Substitutions in a nanobody designed against a lamprey galectin

The target is a galectin, or possibly one domain of it, from the lamprey family Petromyzontidae. The site addressed by the nanobody (VHH) is a largely polar surface made of strands and loops.

Target sequence: MGSLEVPYELPVADGVNFGWCLTVRGAILDNPTGFTLNLRTADGNIALHLNPRFQDGDAGRVVVLNSLLGDSWGSEERPGEFPFAAGEPFEVRLRCCEDVFRVEVNDVIPLCDFRHRAEASSITSVHISGDVSLSAVETS

Starting nanobody sequence: QVQLVESGGALVQPGGSLRLSCAASGFTDPIEYMRWYRQAPGKEREWVAGMYADTGSTSYEDSVKGRFTISRDDARNTVYLQMNSLKPEDTAVYYCNVRSRKVYWGQGTQVTVSS

The predicted pose of the binder on its target:
């Protein structure tokens, strides 16, 4: 089974609504700096930005979540756990709930909930870039 | 110094076509996203079309889907907007917009669709 090309984009034809689920499977490359998973709106903004960073200054390894709305970054959210490792497979799952996106990694306890900052229905694509290889990007 | 220079705006009859160009120069950071906006008299500036530099993926505002096409010539560092089946409602100043490390705007080019 071949890997998906990175950077990878998946169009979301019907928007994102309550009950929508995104599953991303792949592996972290060797010697990574980080990767991003964005839920993008048509105008080039980002409703949900998920950015694991393998080196973030004194903080070390950190997962950062944010939004880019009106071409302005919002407030960063940093959940504290870092469930990724260089060279290791991963699975990220985003579920659209009424008030939040629920973020889960590797079928373990949810990493965090990210409150909606834009209408989920305004999301038009999923974009993944950075130091990963991808085996599956699926919506349901 | 980053510069975005639009050209190609003109007076055209309904049903006509125009191609707008945006010549980009002076970028030292990677270009992430290229957009066209427009502003009709007395209205807010509105997004029209966009293209991601890394994937080439395009998107369009609903009223222009199927009529407008955004494209890029990497060799010339130029972004285009092909506008077909023009309507009086498309009359506006059209602006090129590029997101890199910062967001940059051009000065605009006037498109007038009138009989």
């Amino acid at each position: 089974m071949g890997s998906l090309e990175v950077p990878y984009e998946l169009p979301v034809a019907d928007g994102v609504n309550f009950g929508w689920c995104l599953t991303v499977r792949g592996a972290i490359l060797d010697n990574p700096t980080g990767f991003t998973l964005n839920l993008r709106t048509a105008d080039g903004n980002i409703a949900l930005h998920l950015n694991p960073r393998f080196q973030d200054g004194d903080a070390g390894r950190v997962v950062v979540l944010n939004s880019l709305l009106g071409d302005s970054w919002g407030s960063e959210e940093r959940p504290g756990e870092f469930p990724f490792a260089a060279g290791e497979p991963f699975e990220v799952r985003l579920r659209c709930c009424e008030d939040v996106f629920r973020v889960e990694v590797n079928d373990v306890i949810p990493l965090c909930d990210f409150r909606h900052r834009a209408e989920a229905s305004s999301i038009t694509s999923v974009h993944i870039s950075g130091d990963v290889s991808l085996s599956a990007v699926e919506t349901s | 110094q980053v510069q975005l220079v639009e050209s190609g705006g003109a007076l055209v009859q309904p049903g006509g076509s125009l191609r707008l160009s945006c010549a980009a120069s002076g970028f030292t950071d990677p270009i992430e996203y290229m957009r066209w906006y427009r502003q009709a008299p007395g209205k807010e500036r509105e997004w029209v079309a966009g293209m991601y530099a890394d994937t080439g993926s395009t998107s369009y505002e609903d009223s222009v889907k199927g009529r407008f096409t955004i494209s890029r010539d990497d060799a010339r560092n130029t972004v285009y907007l092909q506008m077909n089946s023009l309507k009086p409602e498309d009359t506006a100043v059209y602006y090129c917009n590029v997101r890199s490390r910062k967001v940059y705007w051009g000065q605009g080019t006037q498109v007038t669709v009138s009989s």

The target's strands contribute E9, R40, G44, N45, L68, H127 and S129 to the site, and its loops contribute P7, A42, D43 and D71. Residues are numbered sequentially along each chain, without an antibody numbering scheme. All structures and outcomes here are computed predictions, and real binding may differ. Each step alters the parent sequence, meaning the best design so far, which carries on unchanged unless a step improves on it.

1. The binder's Y52, in CDR2, rests against target R40. What does Y52N do? It is predicted to be deleterious. The asparagine only grazes target E9, R40 and H127. Elsewhere, binder Y33 loses its hydrogen bond to the backbone of target A42, while binder R99 gains one to target N45. A short polar amide seems to find no good partner here and may disturb neighbouring contacts.

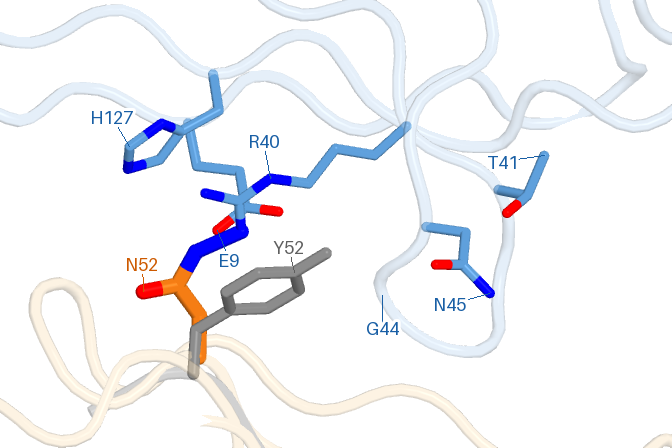
Y52N is shown near target E9, R40 and H127, with the old side chain in gray, the new one in orange and target residues in blue. Each close-up shows one of several predicted models, with close polar atoms joined by dashes; the text follows the consensus of the predictions, so the two can differ.

2. Y52G/T55V alters both the tyrosine beside target R40 and a CDR2 threonine that touches target P7 and hydrogen-bonds to E9. How does the pair fare? The prediction is strongly deleterious, and the nanobody cannot be placed reliably on the target. Valine resembles threonine in shape but has no hydroxyl to offer E9, which may contribute, although this step cannot separate the two substitutions.

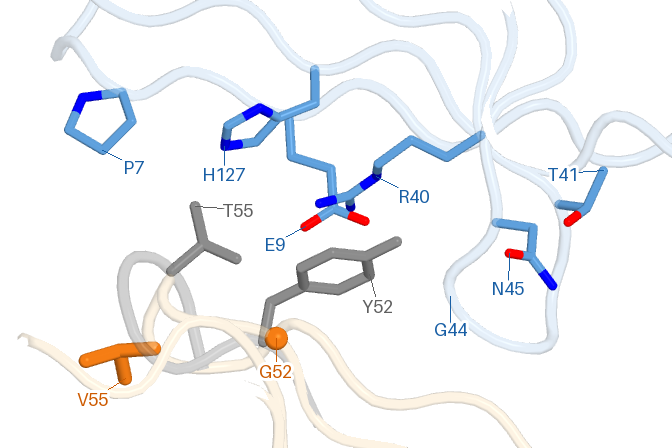
Y52G/T55V is overlaid on the parent's pose near target P7, E9 and R40.

3. In CDR1, binder Y33 hydrogen-bonds to the backbone of target A42 and lies against D43 and G44. What follows from Y33R? This substitution is predicted to be highly deleterious, leaving no well-defined complex. Although target D43 is acidic, an arginine here may fit poorly against the backbone or put too much positive charge near the binder's own R35 and R99.

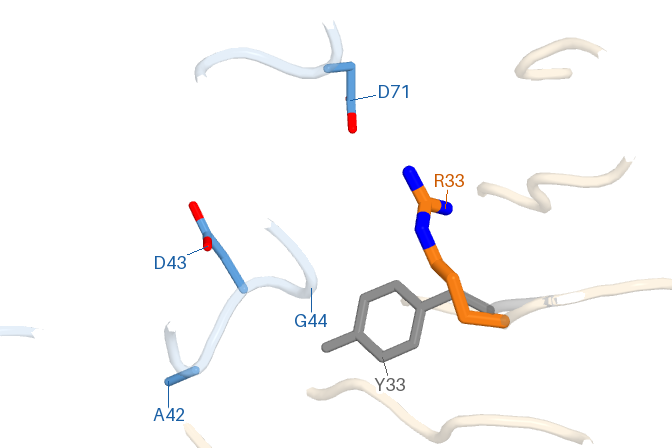
Y33R is laid onto the parent's pose beside target A42, D43, G44 and D71.

4. Binder R99, in CDR3, forms a salt bridge with target D71, hydrogen-bonds to the backbone of G44 and leans on L68. What is the effect of R99I? A strongly deleterious one is predicted, and the binding geometry becomes uncertain. Isoleucine could offer a nonpolar surface to L68, but it can make neither polar interaction, which probably explains the loss.

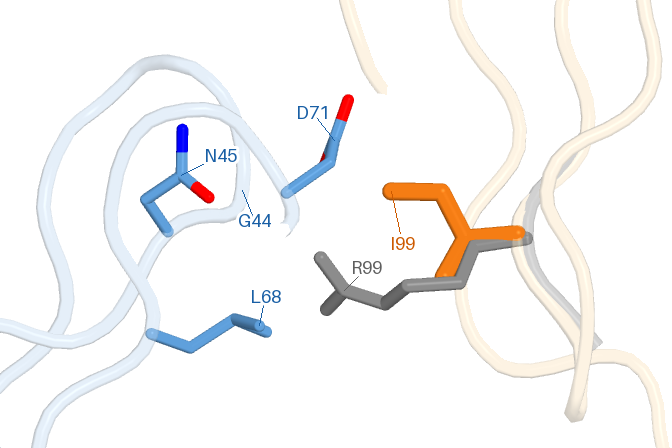
R99I appears on the parent's pose with target G44, N45, L68 and D71.

5. What happens with T55N, at the binder threonine that contacts target P7 and hydrogen-bonds to E9? It is predicted to be severely deleterious, with no dependable placement of the nanobody. Asparagine can also donate hydrogen bonds, so polarity alone appears insufficient. Threonine's compact, branched shape may be what holds a donor at the distance E9 requires.

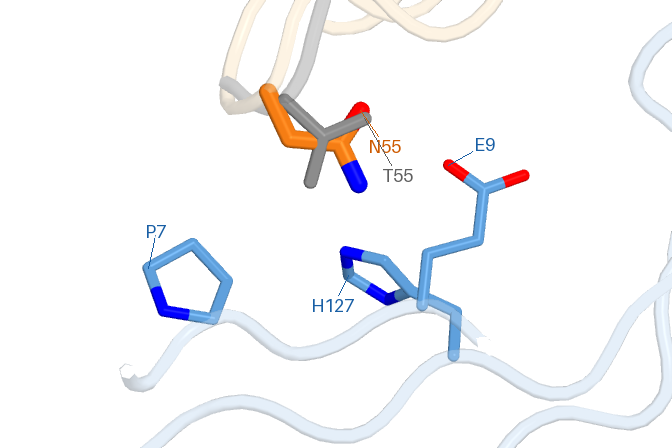
T55N is superimposed on the parent's pose near target P7, E9 and H127.

6. Y52F removes the hydroxyl from the binder ring that sits against target R40. How does the design respond? The substitution is predicted to be neutral, so the parent sequence keeps its tyrosine. Phenylalanine still lies against R40 and also touches target G44, suggesting that the hydroxyl adds little.

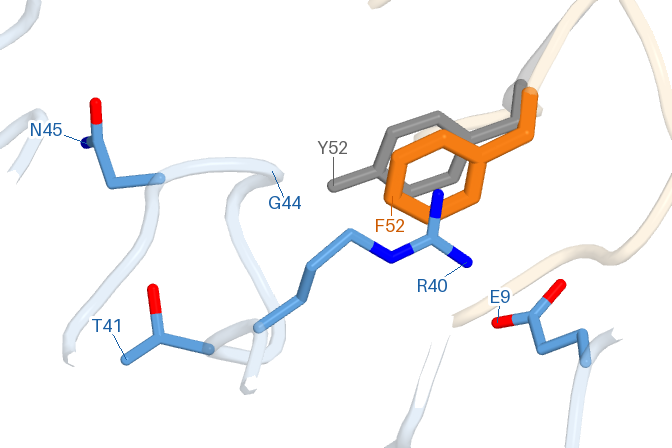
Y52F is shown with target E9, R40, T41, G44 and N45.

7. What comes of R99S, at the CDR3 arginine that engages target G44, L68 and D71? The predicted effect is strongly deleterious, and no clear binding arrangement emerges. Serine is polar, but it is short and uncharged. Together with R99I, this suggests that the position depends on arginine's reach and charged tip.

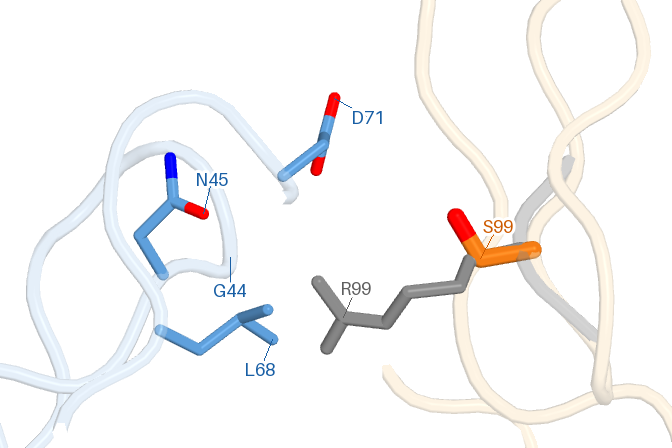
R99S is placed on the parent's pose beside target G44, L68 and D71.

8. Binder R35, in CDR1, hydrogen-bonds to the backbone of target D43 and forms a salt bridge with D71. How does R35S fare? It is predicted to be highly deleterious, and the nanobody's position is no longer trustworthy. Serine probably cannot span the distance to these loop residues, and it offers no charge to balance this acidic patch.

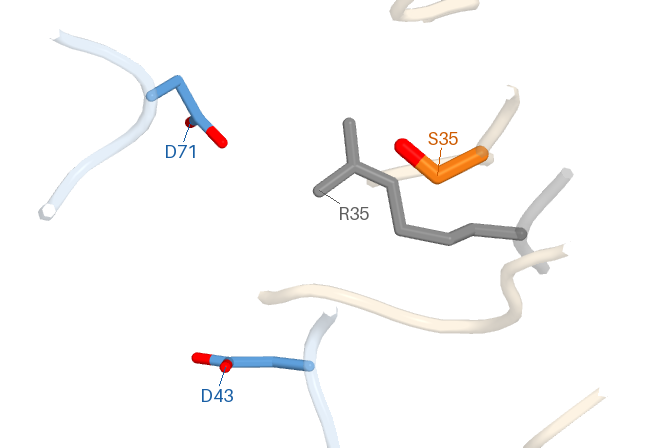
R35S is shown with target D43 and D71.

9. Y52L puts an aliphatic side chain where the binder's tyrosine meets target R40. What is the result? The prediction is severely deleterious, with no convincing model of the complex. Since phenylalanine is tolerated, shape seems to matter more than hydrophobicity. A flat ring can lie along an arginine, whereas leucine's forked end may get in the way.

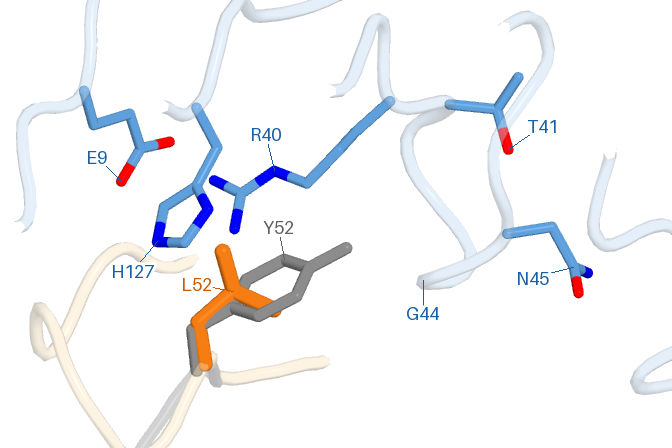
Y52L is overlaid on the parent's pose near target E9, R40 and G44.

10. R35K/Y52R changes the binder arginine that bridges target D43 and D71, along with the tyrosine next to target R40. What do they do together? They are predicted to be strongly deleterious, leaving the binding mode unresolved. Lysine keeps the charge but lacks arginine's broad hydrogen-bonding tip, and the new R52 may repel R40. Either or both could be responsible.

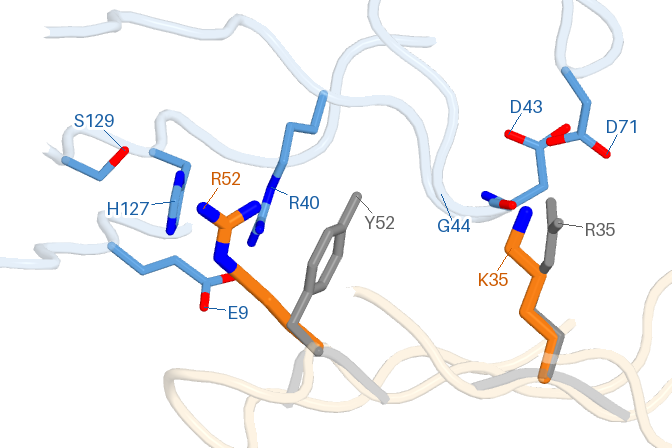
R35K/Y52R is laid onto the parent's pose with target E9, R40, D43 and D71.

11. What is expected from R35F, which places a ring where the binder's arginine contacts target D43 and D71? A large deleterious effect is predicted, and the nanobody has no reliable orientation. Phenylalanine supplies bulk without charge or hydrogen-bond donors, so filling the space is apparently no substitute for arginine's polar interactions.

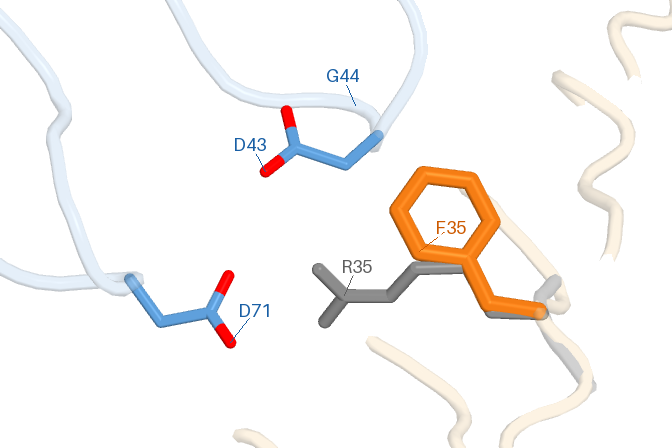
R35F appears on the parent's pose beside target D43, G44 and D71.

12. In the binder's CDR3, R99 contacts target G44, L68 and D71, while K102 has no lasting contact with the target. How does R99I/K102E turn out? The combination is predicted to be highly deleterious, and its docking is uncertain. R99I alone behaves similarly and could account for the result, so the effect of K102E remains unknown.

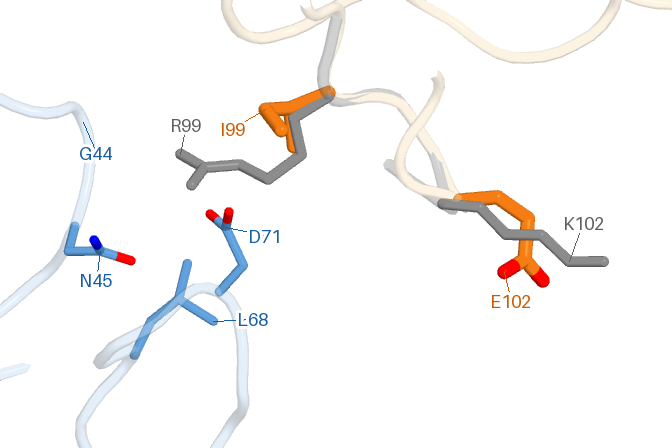
R99I/K102E is superimposed on the parent's pose near target G44, L68 and D71.

13. What does Y52I do at the binder position whose ring rests on target R40? It is predicted to be strongly deleterious, and no credible bound arrangement is found. Isoleucine branches close to the backbone and, like leucine, may be awkward to accommodate beside R40.

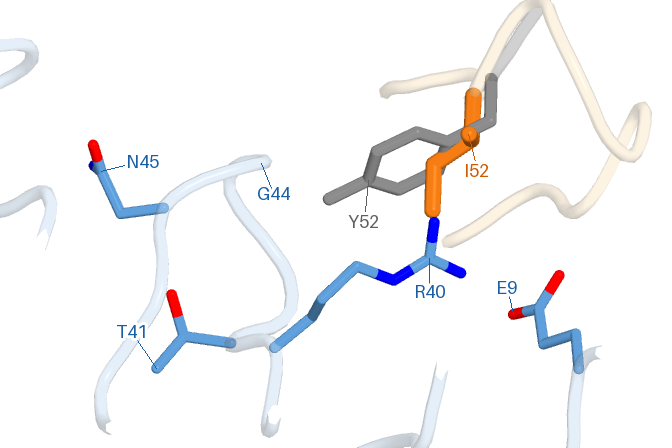
Y52I is placed on the parent's pose with target E9, R40 and G44.

14. P30N/Y33M changes two CDR1 residues: P30 makes no persistent target contact, while Y33 hydrogen-bonds to the backbone of target A42 and touches D43 and G44. What is the outcome? The pair is predicted to be beneficial and enters the parent sequence. N30 likewise has no regular partner, M33 lies against G44 without the hydrogen bond, and binder T55 loses contact with target P7. The contacts do not explain the gain. Flexible methionine may fit better, or removing proline may relax the loop, but neither substitution is tested alone.

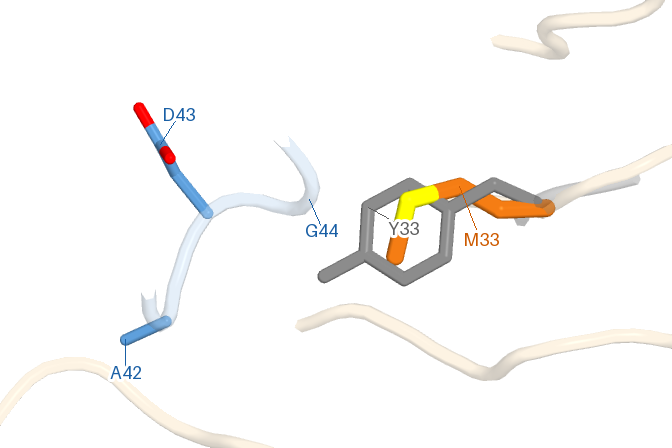
Y33M is shown beside target A42, D43 and G44.

15. Binder S59, in CDR2, touches target A42 and hydrogen-bonds to its backbone. What does S59T bring? A beneficial effect is predicted, and T59 is carried forward with N30 and M33. Threonine makes the same contacts as serine, so the reason is not evident from them. Its extra methyl group may steady the hydroxyl or give a closer fit against A42.

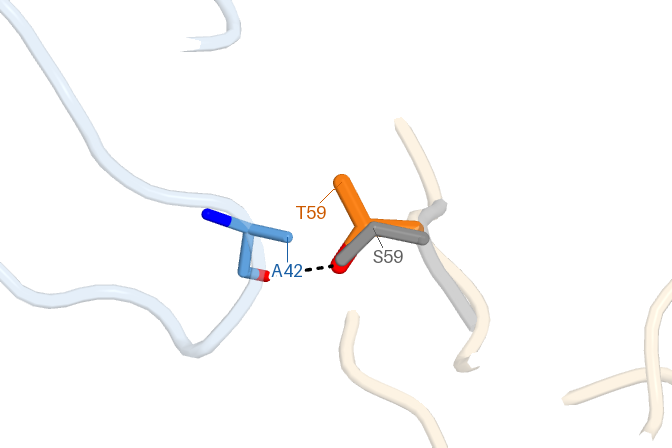
S59T is shown next to target A42.

16. Binder R101 lies in CDR3 and does not consistently touch the target. How does R101N fare? It is predicted to be neutral and is not kept. The asparagine also finds no stable partner. Unlike R35 and R99, this arginine has no salt bridge with the target to lose, which probably explains the tolerance.

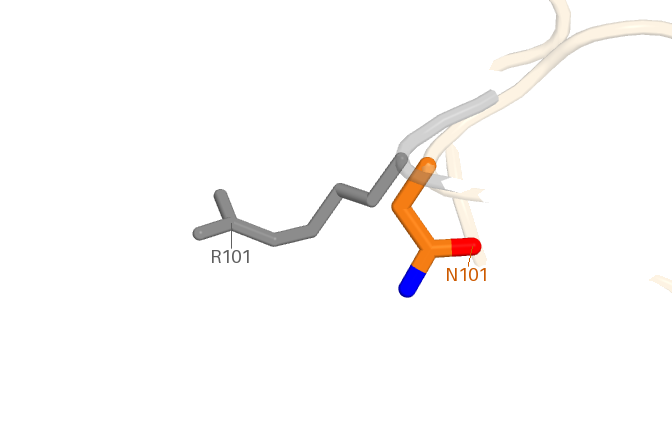
R101N is shown with no target residue close enough to be drawn.

17. In the current parent sequence, Y52 lies against target R40 and G44, and R99 still engages target G44, L68 and D71. What results from Y52P/R99I? The pair is predicted to be strongly deleterious. The nanobody shifts, with P52 just brushing R40 and I99 resting on target L68 and W73. Binder E32 gains a hydrogen bond to target N38, and the backbone of binder S100 gains one to W73. However, binder R101 comes near the like charge of target R53, and binder M33 loses a contact it has with target D43 in the parent. The new interactions apparently cannot replace those of R99, and proline may add strain of its own.

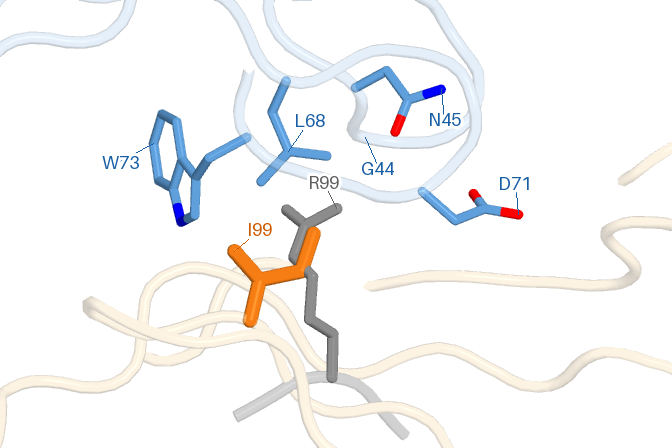
R99I is shown with target G44, N45, L68, D71 and W73.

18. What does Y52G do on its own, removing the binder ring that meets target R40 and G44? It is predicted to be beneficial and joins the parent sequence. G52 hardly reaches R40, but binder D54 now presses against target H127 and binder T55 against target E9, while M33 loses its contact with target D43. Glycine may give CDR2 the room or flexibility to settle closer to the strands. The contrast with step 2 casts suspicion on T55V, but the parent has since acquired P30N/Y33M/S59T, so the background may also matter.

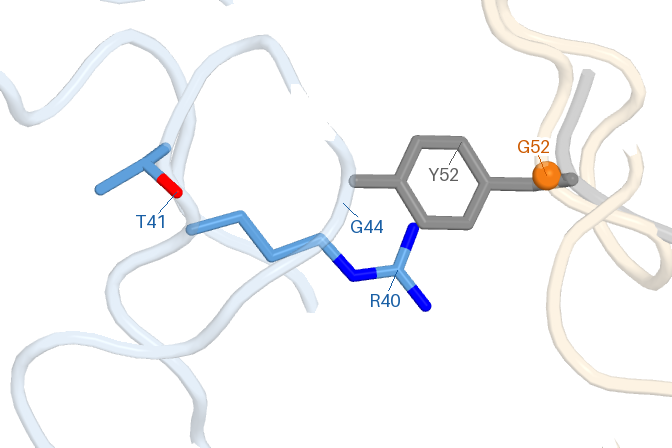
Y52G is shown near target R40, T41 and G44.

The best design overall carries P30N/Y33M/Y52G/S59T. Together these substitutions are predicted to be strongly beneficial relative to the start, and the interface is modelled with confidence.

Final nanobody sequence: QVQLVESGGALVQPGGSLRLSCAASGFTDNIEMMRWYRQAPGKEREWVAGMGADTGSTTYEDSVKGRFTISRDDARNTVYLQMNSLKPEDTAVYYCNVRSRKVYWGQGTQVTVSS

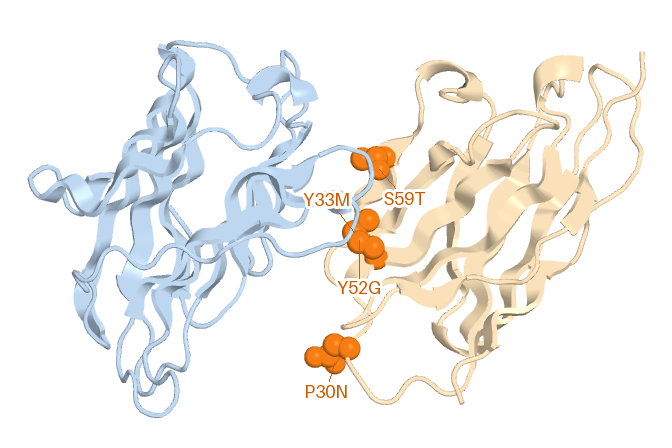
The whole final complex is shown with the target in pale blue, the binder in pale orange and the side chains that differ from the start as orange spheres.

The predictions favor a binder that meets target D71 with arginines at positions 35 and 99, which also hydrogen-bond to the target backbone at D43 and G44, respectively. Every variant lacking either arginine is predicted to be much poorer, although lysine is tried only at 35 and alongside another substitution. In CDR2, the predictions favor threonine at 55, facing target P7 and E9, and at 59, facing target A42. Binder D54 against target P7 and H127, framework W47 against target A42 and D43, and binder V103 against target D71 complete the modelled interface, though none of these is varied.

At binder position 33, methionine against target G44 is favored when paired with N30. At 52, glycine is preferred in the final background, while tyrosine and phenylalanine are about equal in the starting one. The predictions argue against leucine, isoleucine or asparagine at 52, arginine at 33, asparagine at 55, and giving up the long, positively charged side chains that reach target D71.